# Editing a nanobody against a Verrucomicrobiota phosphatase

The starting design is a 121-residue nanobody modelled against a helix and adjoining loop of a protein-tyrosine-phosphatase from Verrucomicrobiota. Every structure and outcome here comes from computation, not measurement.

Target: MQQQRDLIITLCTGNVCRSPMAEKLLQHALSAEDSPLKDMKVVSAGVAAGYGEPASTNSIRALQKVGLDLSKHKSQPLSQDLLDRAFAVFGMTQSHLDITYAYHDTIPQRMHLFREFMEGQSHEIPDPFGGPLPLYVDCLDSMVEAIPSLMSYLRSECRSTDS

Starting binder: EVQLVESGGGLVQAGGSLRLSCAASGRPVSEFPTGWFRQAPGKERTFVARISKSNGSTYYADSVKGRFTISRDNAKNTVYLQMNSLKPEDTAIYYCAALEKGPDGLLSDYWGQGTQVTVSS

Here is the predicted structure of the unmutated complex.
């Protein structure tokens, strides 16, 4: 069987605050594209996550404000199996990428920050954990801001793979 | 148990080259993934380069791609970092590391003591 990489991983520490919001945003944006982008699956994971925890209440509330549902999210740790299936990984901070490089043997070539392709802006998404809802809304807004440049990157990468 | 010892650091002019060595003992270097990390003054330790134990694939931080090359010599039980076109922002303590997440989720962390690289402008 020909192996096809169509998995994108959004990655943070605990997989309950940042990467679940990023997952839903990116999956939504991909649904508006033509194939093959439309056909990509987004999941999220954490470098220090447990299994089965719900997304934080404030992440659910923040994402509701933009019409997306995070209420069914269950956390998962980043695994070698996920990395072996991944087309790309998008971390929230450099620490997430460094921990992945540190502790996993084989890594997808496309390892980037979620905001990496923005011009003249901070590329990291700080942890809102422990903060009030407006901090989570700010966090979400920083992800939304990155979507156009991230989609441009993904369009370019799918064209290169197909060529 | 594995021990890692870095060498090859020093002072070099911008545009110059250095080769770092990471000599492993206790276990063959082919049995664990090996990487280089660096820590600039007042900063956190960041990833530089890594070589896979299973297939020898190499991975690099974006800031060093095209300038640095990681390699492994199993006969000498040593991993190397060839650093070309050095810039002042490459100034840091460079650490060799053998880090693994086992199937039970337990982390195995072995770090060298570090070797200083200073790039003058």
């Amino acid at each position: 069987m020909q192996q096809q990489r169509d998995l994108i991983i959004t990655l943070c520490t605990g997989n309950v605050c940042r990467s679940p919001m990023a997952e839903k945003l990116l999956q939504h944006a991909l649904s508006a594209e033509d194939s093959p982008l439309k056909d990509m699956k987004v999941v999220s994971a954490g470098v220090a996550a447990g299994y089965g925890e719900p997304a934080s209440t404030n992440s659910i509330r923040a994402l509701q404000k933009v019409g997306l549902d995070l209420s069914k999210h269950k956390s998962q740790p980043l695994s070698q199996d996920l990395l072996d299936r991944a087309f790309a990984v998008f971390g929230m901070t450099q620490s997430h990428l460094d921990i992945t490089y540190a502790y996993h043997d084989t890594i997808p070539q496309r390892m980037h920050l979620f905001r990496e392709f923005m011009e003249g802006q901070s590329h990291e998404i700080p942890d809102p954990f422990g903060g009030p809802l407006p901090l989570y809304v700010d966090c979400l807004d920083s992800m939304v801001e990155a979507i156009p440049s991230l989609m441009s990157y993904l369009r370019s990468e799918c064209r290169s793979t197909d060529s | 148990e594995v021990q890692l010892v870095e060498s090859g650091g020093g002072l070099v002019q911008a545009g110059g080259s250095l080769r770092l060595s990471c000599a492993a003992s206790g276990r063959p270097v082919s049995e664990f993934p090996t990487g280089w990390f660096r820590q600039a003054p007042g900063k956190e330790r960041t990833f530089v380069a890594r070589i896979s134990k299973s297939n020898g694939s190499t991975y690099y931080a974006d800031s060093v791609k095209g300038r640095f090359t990681i390699s492994r010599d199993n006969a000498k039980n040593t991993v190397y970092l060839q650093m070309n076109s050095l810039k002042p922002e490459d100034t840091a303590i460079y650490y060799c590391a053998a880090l693994e997440k086992g199937p039970d989720g337990l982390l195995s962390d072995y770090w060298g003591q570090g070797t200083q690289v200073t790039v003058s402008s």

Numbering runs sequentially along each chain, without an antibody scheme. The binder's CDR2 loop gathers around target D105, with R50, S52, K53 and S54 supplying hydrogen bonds. In its CDR3 loop, L99, K101, L107 and D109 meet target Y103. Binder framework residues F37 and F47 rest on the target helix at D98, Y101 and A102.

## Design 1

Q: Binder S52, in CDR2, lies against target D105 and hydrogen-bonds to it. What happens to predicted binding when the binder carries S52R?

A: Binding probably deteriorates sharply, and the starting design remains the incumbent. No reliable pose emerges. Although arginine complements aspartate in charge, it may be too bulky for the space serine occupies.

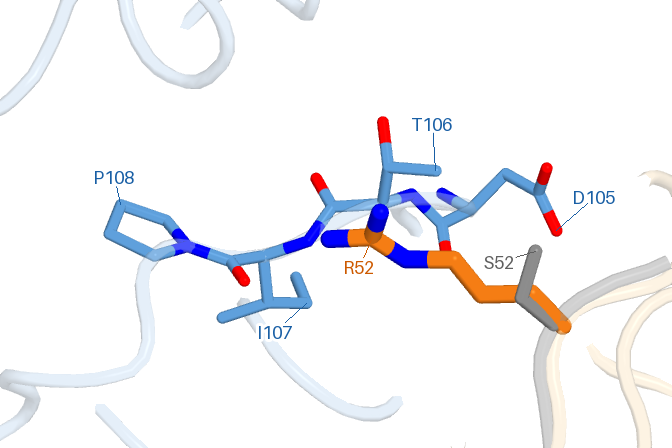
S52R overlaid on the earlier pose near target D105, T106 and I107, with the old side chain gray, the new one orange and target residues blue. Only one of the repeated predictions is pictured each time, with dashes for its possible hydrogen bonds; only those that persist from model to model count as bonds in the text.

## Design 2

Q: Binder K53 touches target D105, binder L99 meets target A102 and Y103, and binder L107 leans on that same tyrosine. Describe the change in predicted affinity resulting from K53V+L99F+L107V.

A: Predicted affinity rises greatly, making this the incumbent. Binder V53 has no lasting contact, but F99 adds target D98 and a backbone hydrogen bond to target Y103, while binder V107 adds target I99.

The pose shifts: binder P33 reaches target A102 and Y103, and binder E44 hydrogen-bonds to target H123, while binder F37, F47 and R50 give up some packing. A better nonpolar fit along the helix is plausible, though no single edit can take the credit.

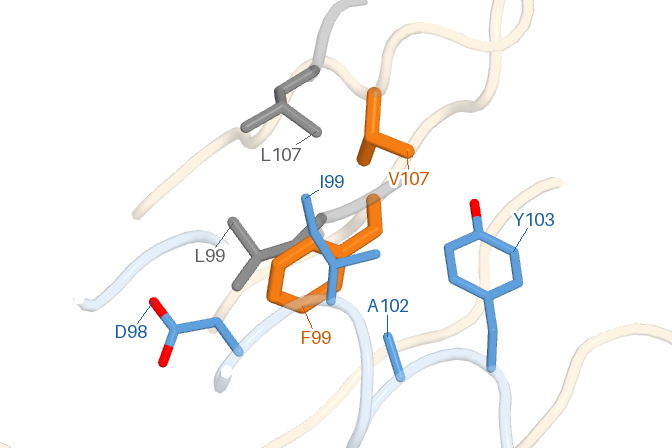
L99F+L107V beside target D98, I99, A102 and Y103, with the old binder overlaid on the new pose.

## Design 3

Q: Binder K101, in CDR3, rests against target Y103 and bonds to it through the backbone. Label the K101R variant as a predicted gain, loss or neutral for binding.

A: A predicted gain, so the edit is kept. Binder R101 retains the backbone bond and adds a hydrogen bond to the backbone of target V47, while binder F99 picks up target I99. Arginine's longer reach and extra donors probably let it bridge to this second target loop.

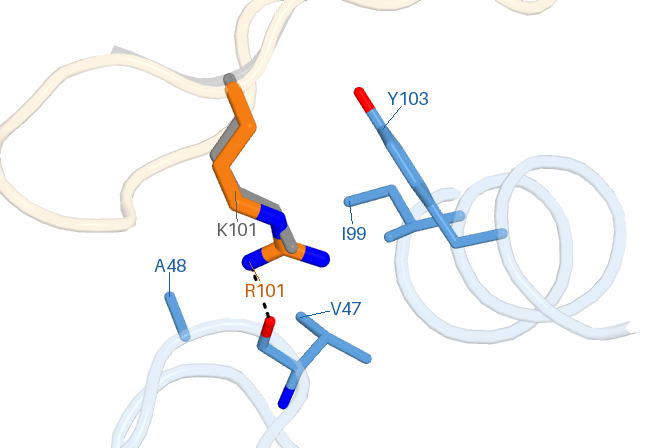
K101R with target V47, A48, I99 and Y103.

## Design 4

Q: Binder G102, in CDR3, makes no consistent contact. Is G102D expected to strengthen the binder's hold on the target?

A: No, predicted binding gets weaker, and glycine stays. The aspartate finds no steady partner either, so contacts do not explain the loss. The loop may prefer glycine's flexibility here.

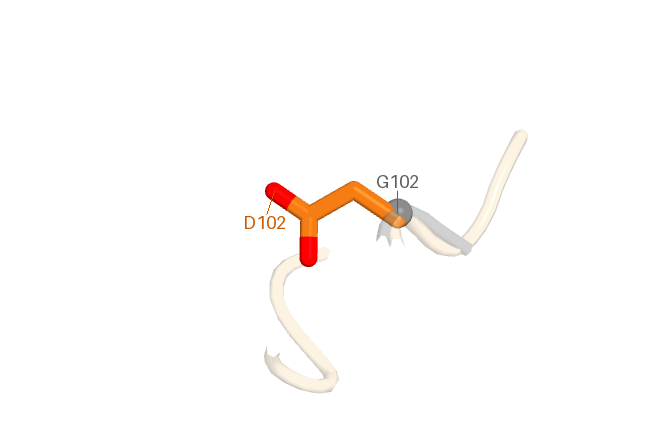
G102D, with no target residue near enough to draw.

## Design 5

Q: Binder F99, in CDR3, covers target D98, I99, A102 and Y103. True or false: F99L would boost predicted affinity.

A: False; predicted affinity goes down steeply, and the incumbent stands. The variant cannot be placed with confidence. This reversal isolates one edit from design 2: leucine is accommodated in the starting pose, but the shifted interface appears to depend on the broader aromatic ring.

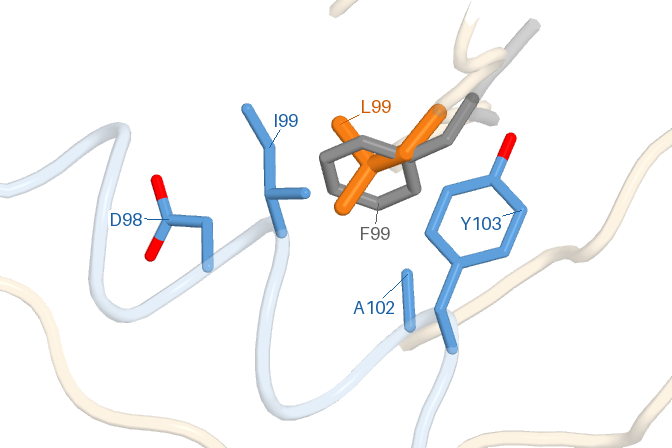
F99L overlaid on the earlier pose beside target D98, I99, A102 and Y103.

## Design 6

Q: Binder Y59, in CDR2, contacts target Y101, D105 and I107, hydrogen-bonding to the last one's backbone. Binder F99 covers the helix, and binder E100 grazes target Y103. What happens to predicted binding with Y59K+F99Y+E100M?

A: Binding probably deteriorates severely, so none of these edits is kept. There is no dependable pose. Removing one aromatic ring or burying a new hydroxyl on another could be costly, but the effects cannot be separated.

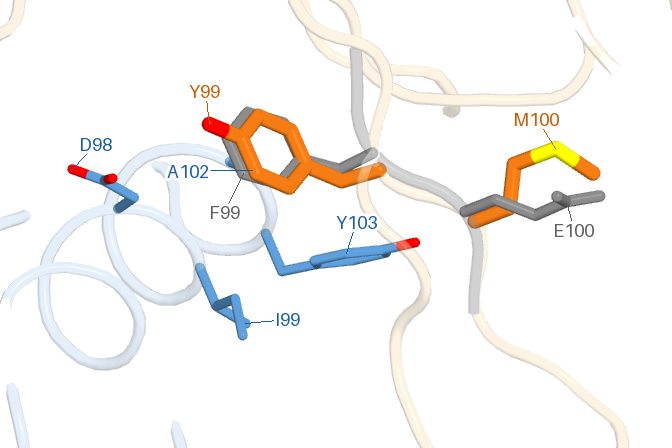
F99Y+E100M with target D98, I99, A102 and Y103.

## Design 7

Q: Binder G105, in CDR3, only brushes target V47 and A48. Describe the change in predicted affinity resulting from G105A.

A: Predicted affinity falls sharply, and the incumbent stays. No trustworthy pose results, and glycine's faint contacts do not explain why an added methyl group costs so much.

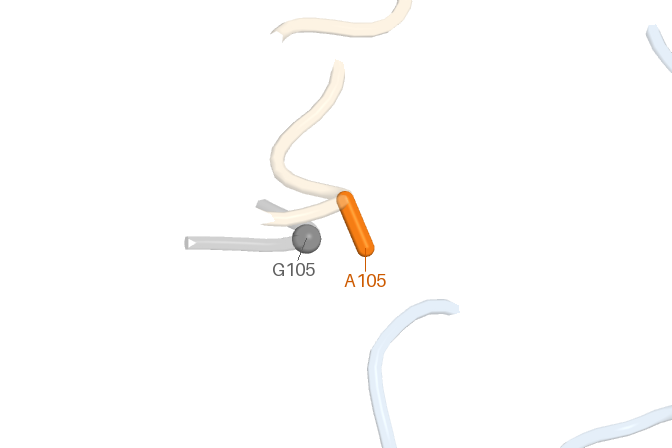
G105A, with no target residue within drawing distance.

## Design 8

Q: Binder D109, in CDR3, now just skims target S95. Is D109I a predicted gain, loss or neutral for binding?

A: A predicted gain, and this becomes the incumbent. Binder I109 packs against target I99, although binder F99 loses its backbone bond to target Y103. Replacing a little-used charge with a hydrocarbon side chain likely extends the nonpolar patch over the helix.

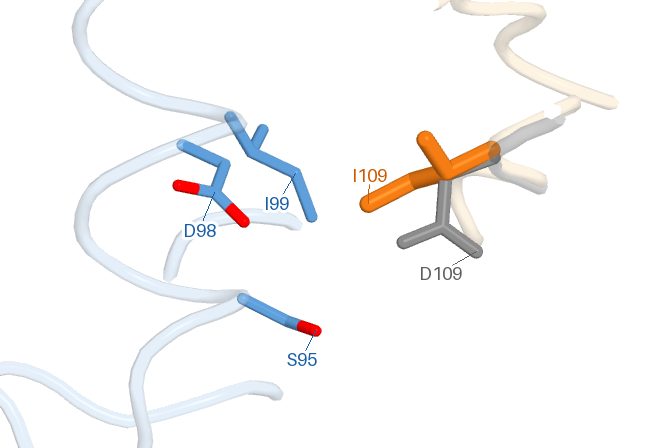
D109I with target S95, D98 and I99.

## Design 9

Q: Binder R101 links target V47 and Y103 through hydrogen bonds. Does R101N strengthen the modelled hold on the target?

A: No, predicted binding gets much weaker, so arginine stays. Binder N101 touches target Y103 but makes neither bond. Asparagine is polar yet probably too short to span the gap, consistent with arginine's advantage over lysine.

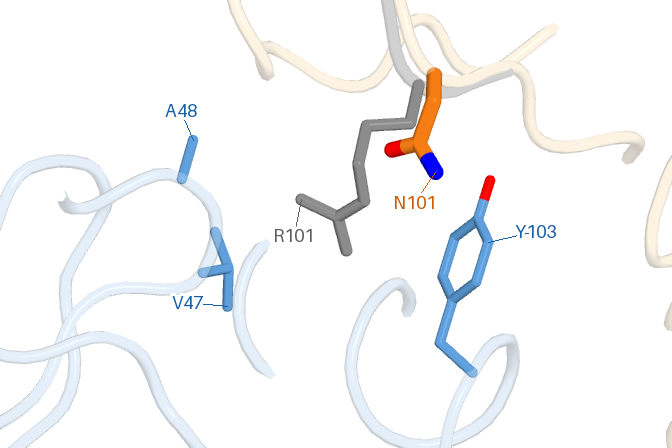
R101N with target V47, A48 and Y103.

## Design 10

Q: Binder V107, in CDR3, nestles against target I99 and Y103. True or false: V107M would raise predicted affinity.

A: False; predicted affinity drops a long way, and valine is retained. Methionine contacts only target Y103, as the original leucine does. A compact, beta-branched side chain seems better shaped to meet both target residues.

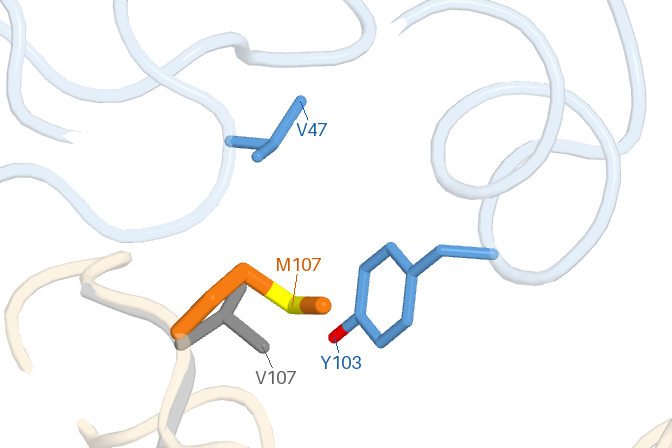
V107M near target V47 and Y103, with the old binder overlaid on the new pose.

## Design 11

Q: In CDR2, binder R50 forms a salt bridge with target D105 and hydrogen-bonds to the target backbone at Y101 and H104. Binder S57 also bonds to target D105, while CDR3's L106 grazes target T13 and A48. What happens to predicted binding with R50S+S57P+L106I?

A: Binding probably deteriorates greatly, leaving the incumbent in place. No convincing pose is found. Dismantling the polar network around target D105 is a likely cause, though none of these edits is tested alone.

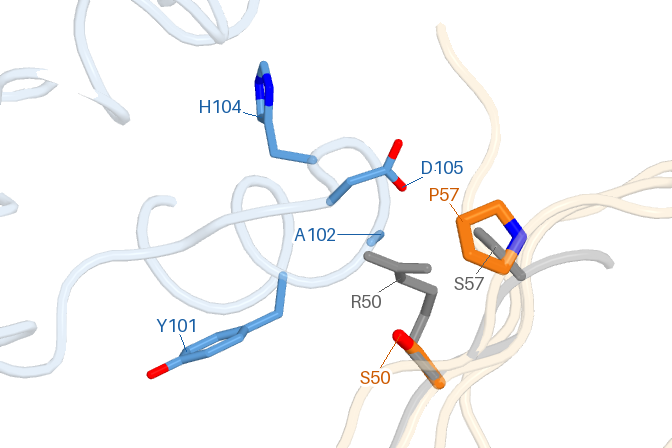
R50S+S57P overlaid on the earlier pose beside target Y101, A102, H104 and D105.

## Design 12

Q: In CDR3, binder F99 lies across the helix, E100 lightly touches target Y103, and binder G105 skims target V47 and A48. Describe the change in predicted affinity from F99L+E100D+G105T.

A: Predicted affinity falls steeply, and the edits are dropped. The binder's placement is uncertain. F99L is damaging alone in design 5 and could account for this, leaving the other edits' effects unknown.

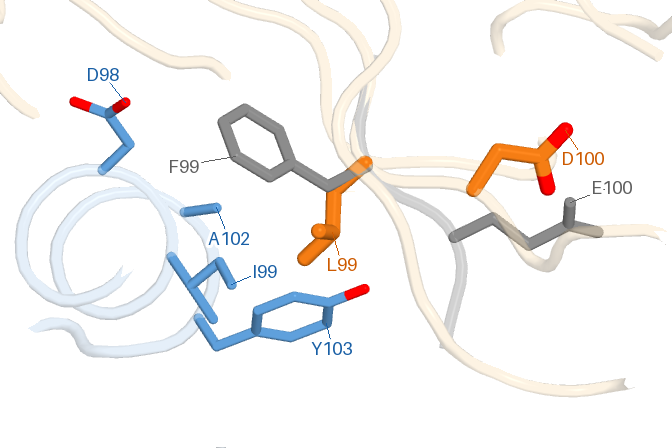
F99L+E100D overlaid on the earlier pose beside target D98, I99, A102 and Y103.

## Design 13

Q: Binder G105 sits at the interface's edge, scarcely meeting target V47 and A48. Label G105S as a predicted gain, loss or neutral for binding.

A: Roughly neutral in the prediction, so the incumbent keeps glycine. Serine settles against target A48 without clear benefit. Its tolerance argues against simple crowding, or a strict need for glycine, as the explanation for alanine's result.

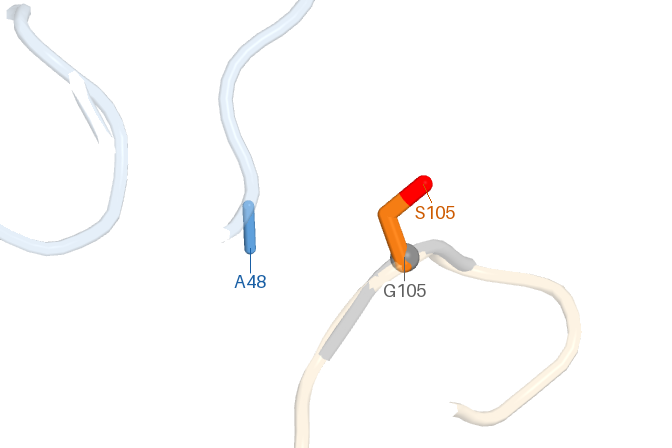
G105S with target A48.

## Design 14

Q: Binder P33, in CDR1, rests on target A102 and Y103. Is P33F expected to strengthen binding?

A: No, predicted binding gets far weaker, and proline stays. Of those two partners, phenylalanine keeps only Y103. Binder R50 gains a hydrogen bond to the backbone of target A102, while binder D62 loses one to target Q109. The large ring may disturb a close fit that suits proline.

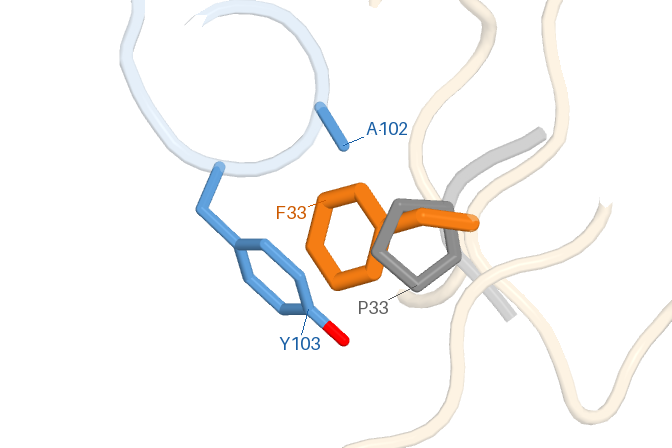
P33F with target A102 and Y103.

## Design 15

Q: Binder P33 contacts target A102 and Y103, whereas N55 in CDR2 and S108 in CDR3 have no stable partners on the target. True or false: P33V+N55S+S108P would boost predicted affinity.

A: False; predicted affinity goes down sharply, and the incumbent holds. No reliable pose emerges. Removing one proline and adding another may reshape the loops, but the blame cannot be assigned to one edit.

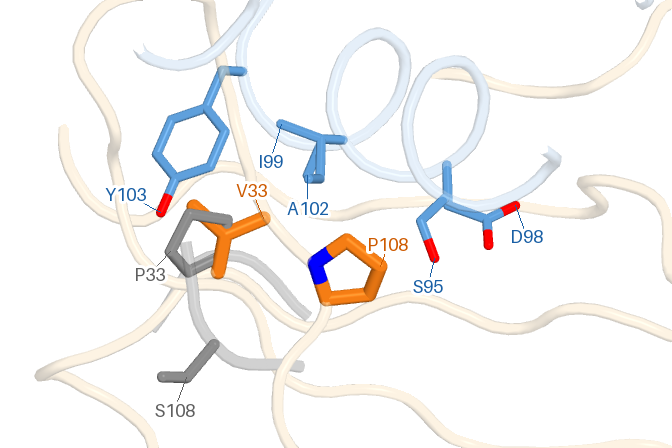
P33V+S108P overlaid on the earlier pose beside target S95, D98, I99, A102 and Y103.

## What this target wants from a binder

The best overall is design 8, carrying K53V+L99F+K101R+L107V+D109I. It has a confidently modelled interface and is predicted to bind far better than the start.

Final binder: EVQLVESGGGLVQAGGSLRLSCAASGRPVSEFPTGWFRQAPGKERTFVARISVSNGSTYYADSVKGRFTISRDNAKNTVYLQMNSLKPEDTAIYYCAAFERGPDGLVSIYWGQGTQVTVSS

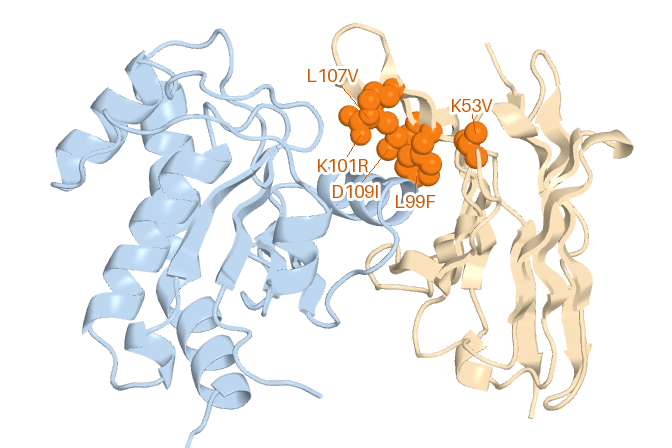
The final complex, with the target pale blue, the binder pale orange and side chains that differ from the start as orange spheres.

The predictions favor a closely fitted nonpolar surface over target I99, A102 and Y103. On the binder, that means phenylalanine at 99, compact valine at 107, isoleucine at 109 and proline at 33. Binder framework residues F37, F47 and W111 also line the helix, and R45 forms a salt bridge with target D98, though no edit tests these.

Around that patch, the predictions favor polar groups with the right reach. Binder R101 spans to the backbone of target V47. Binder R50 and S57 engage target D105, and binder Y59 bonds to the backbone of target I107, although these three are changed only in combinations.

They disfavor bulky replacements at binder positions 33, 52 and 107, smaller ones at 99 and 101, aspartate at 102 and alanine at 105. The last two show that even a position with little or no target contact can matter to predicted binding.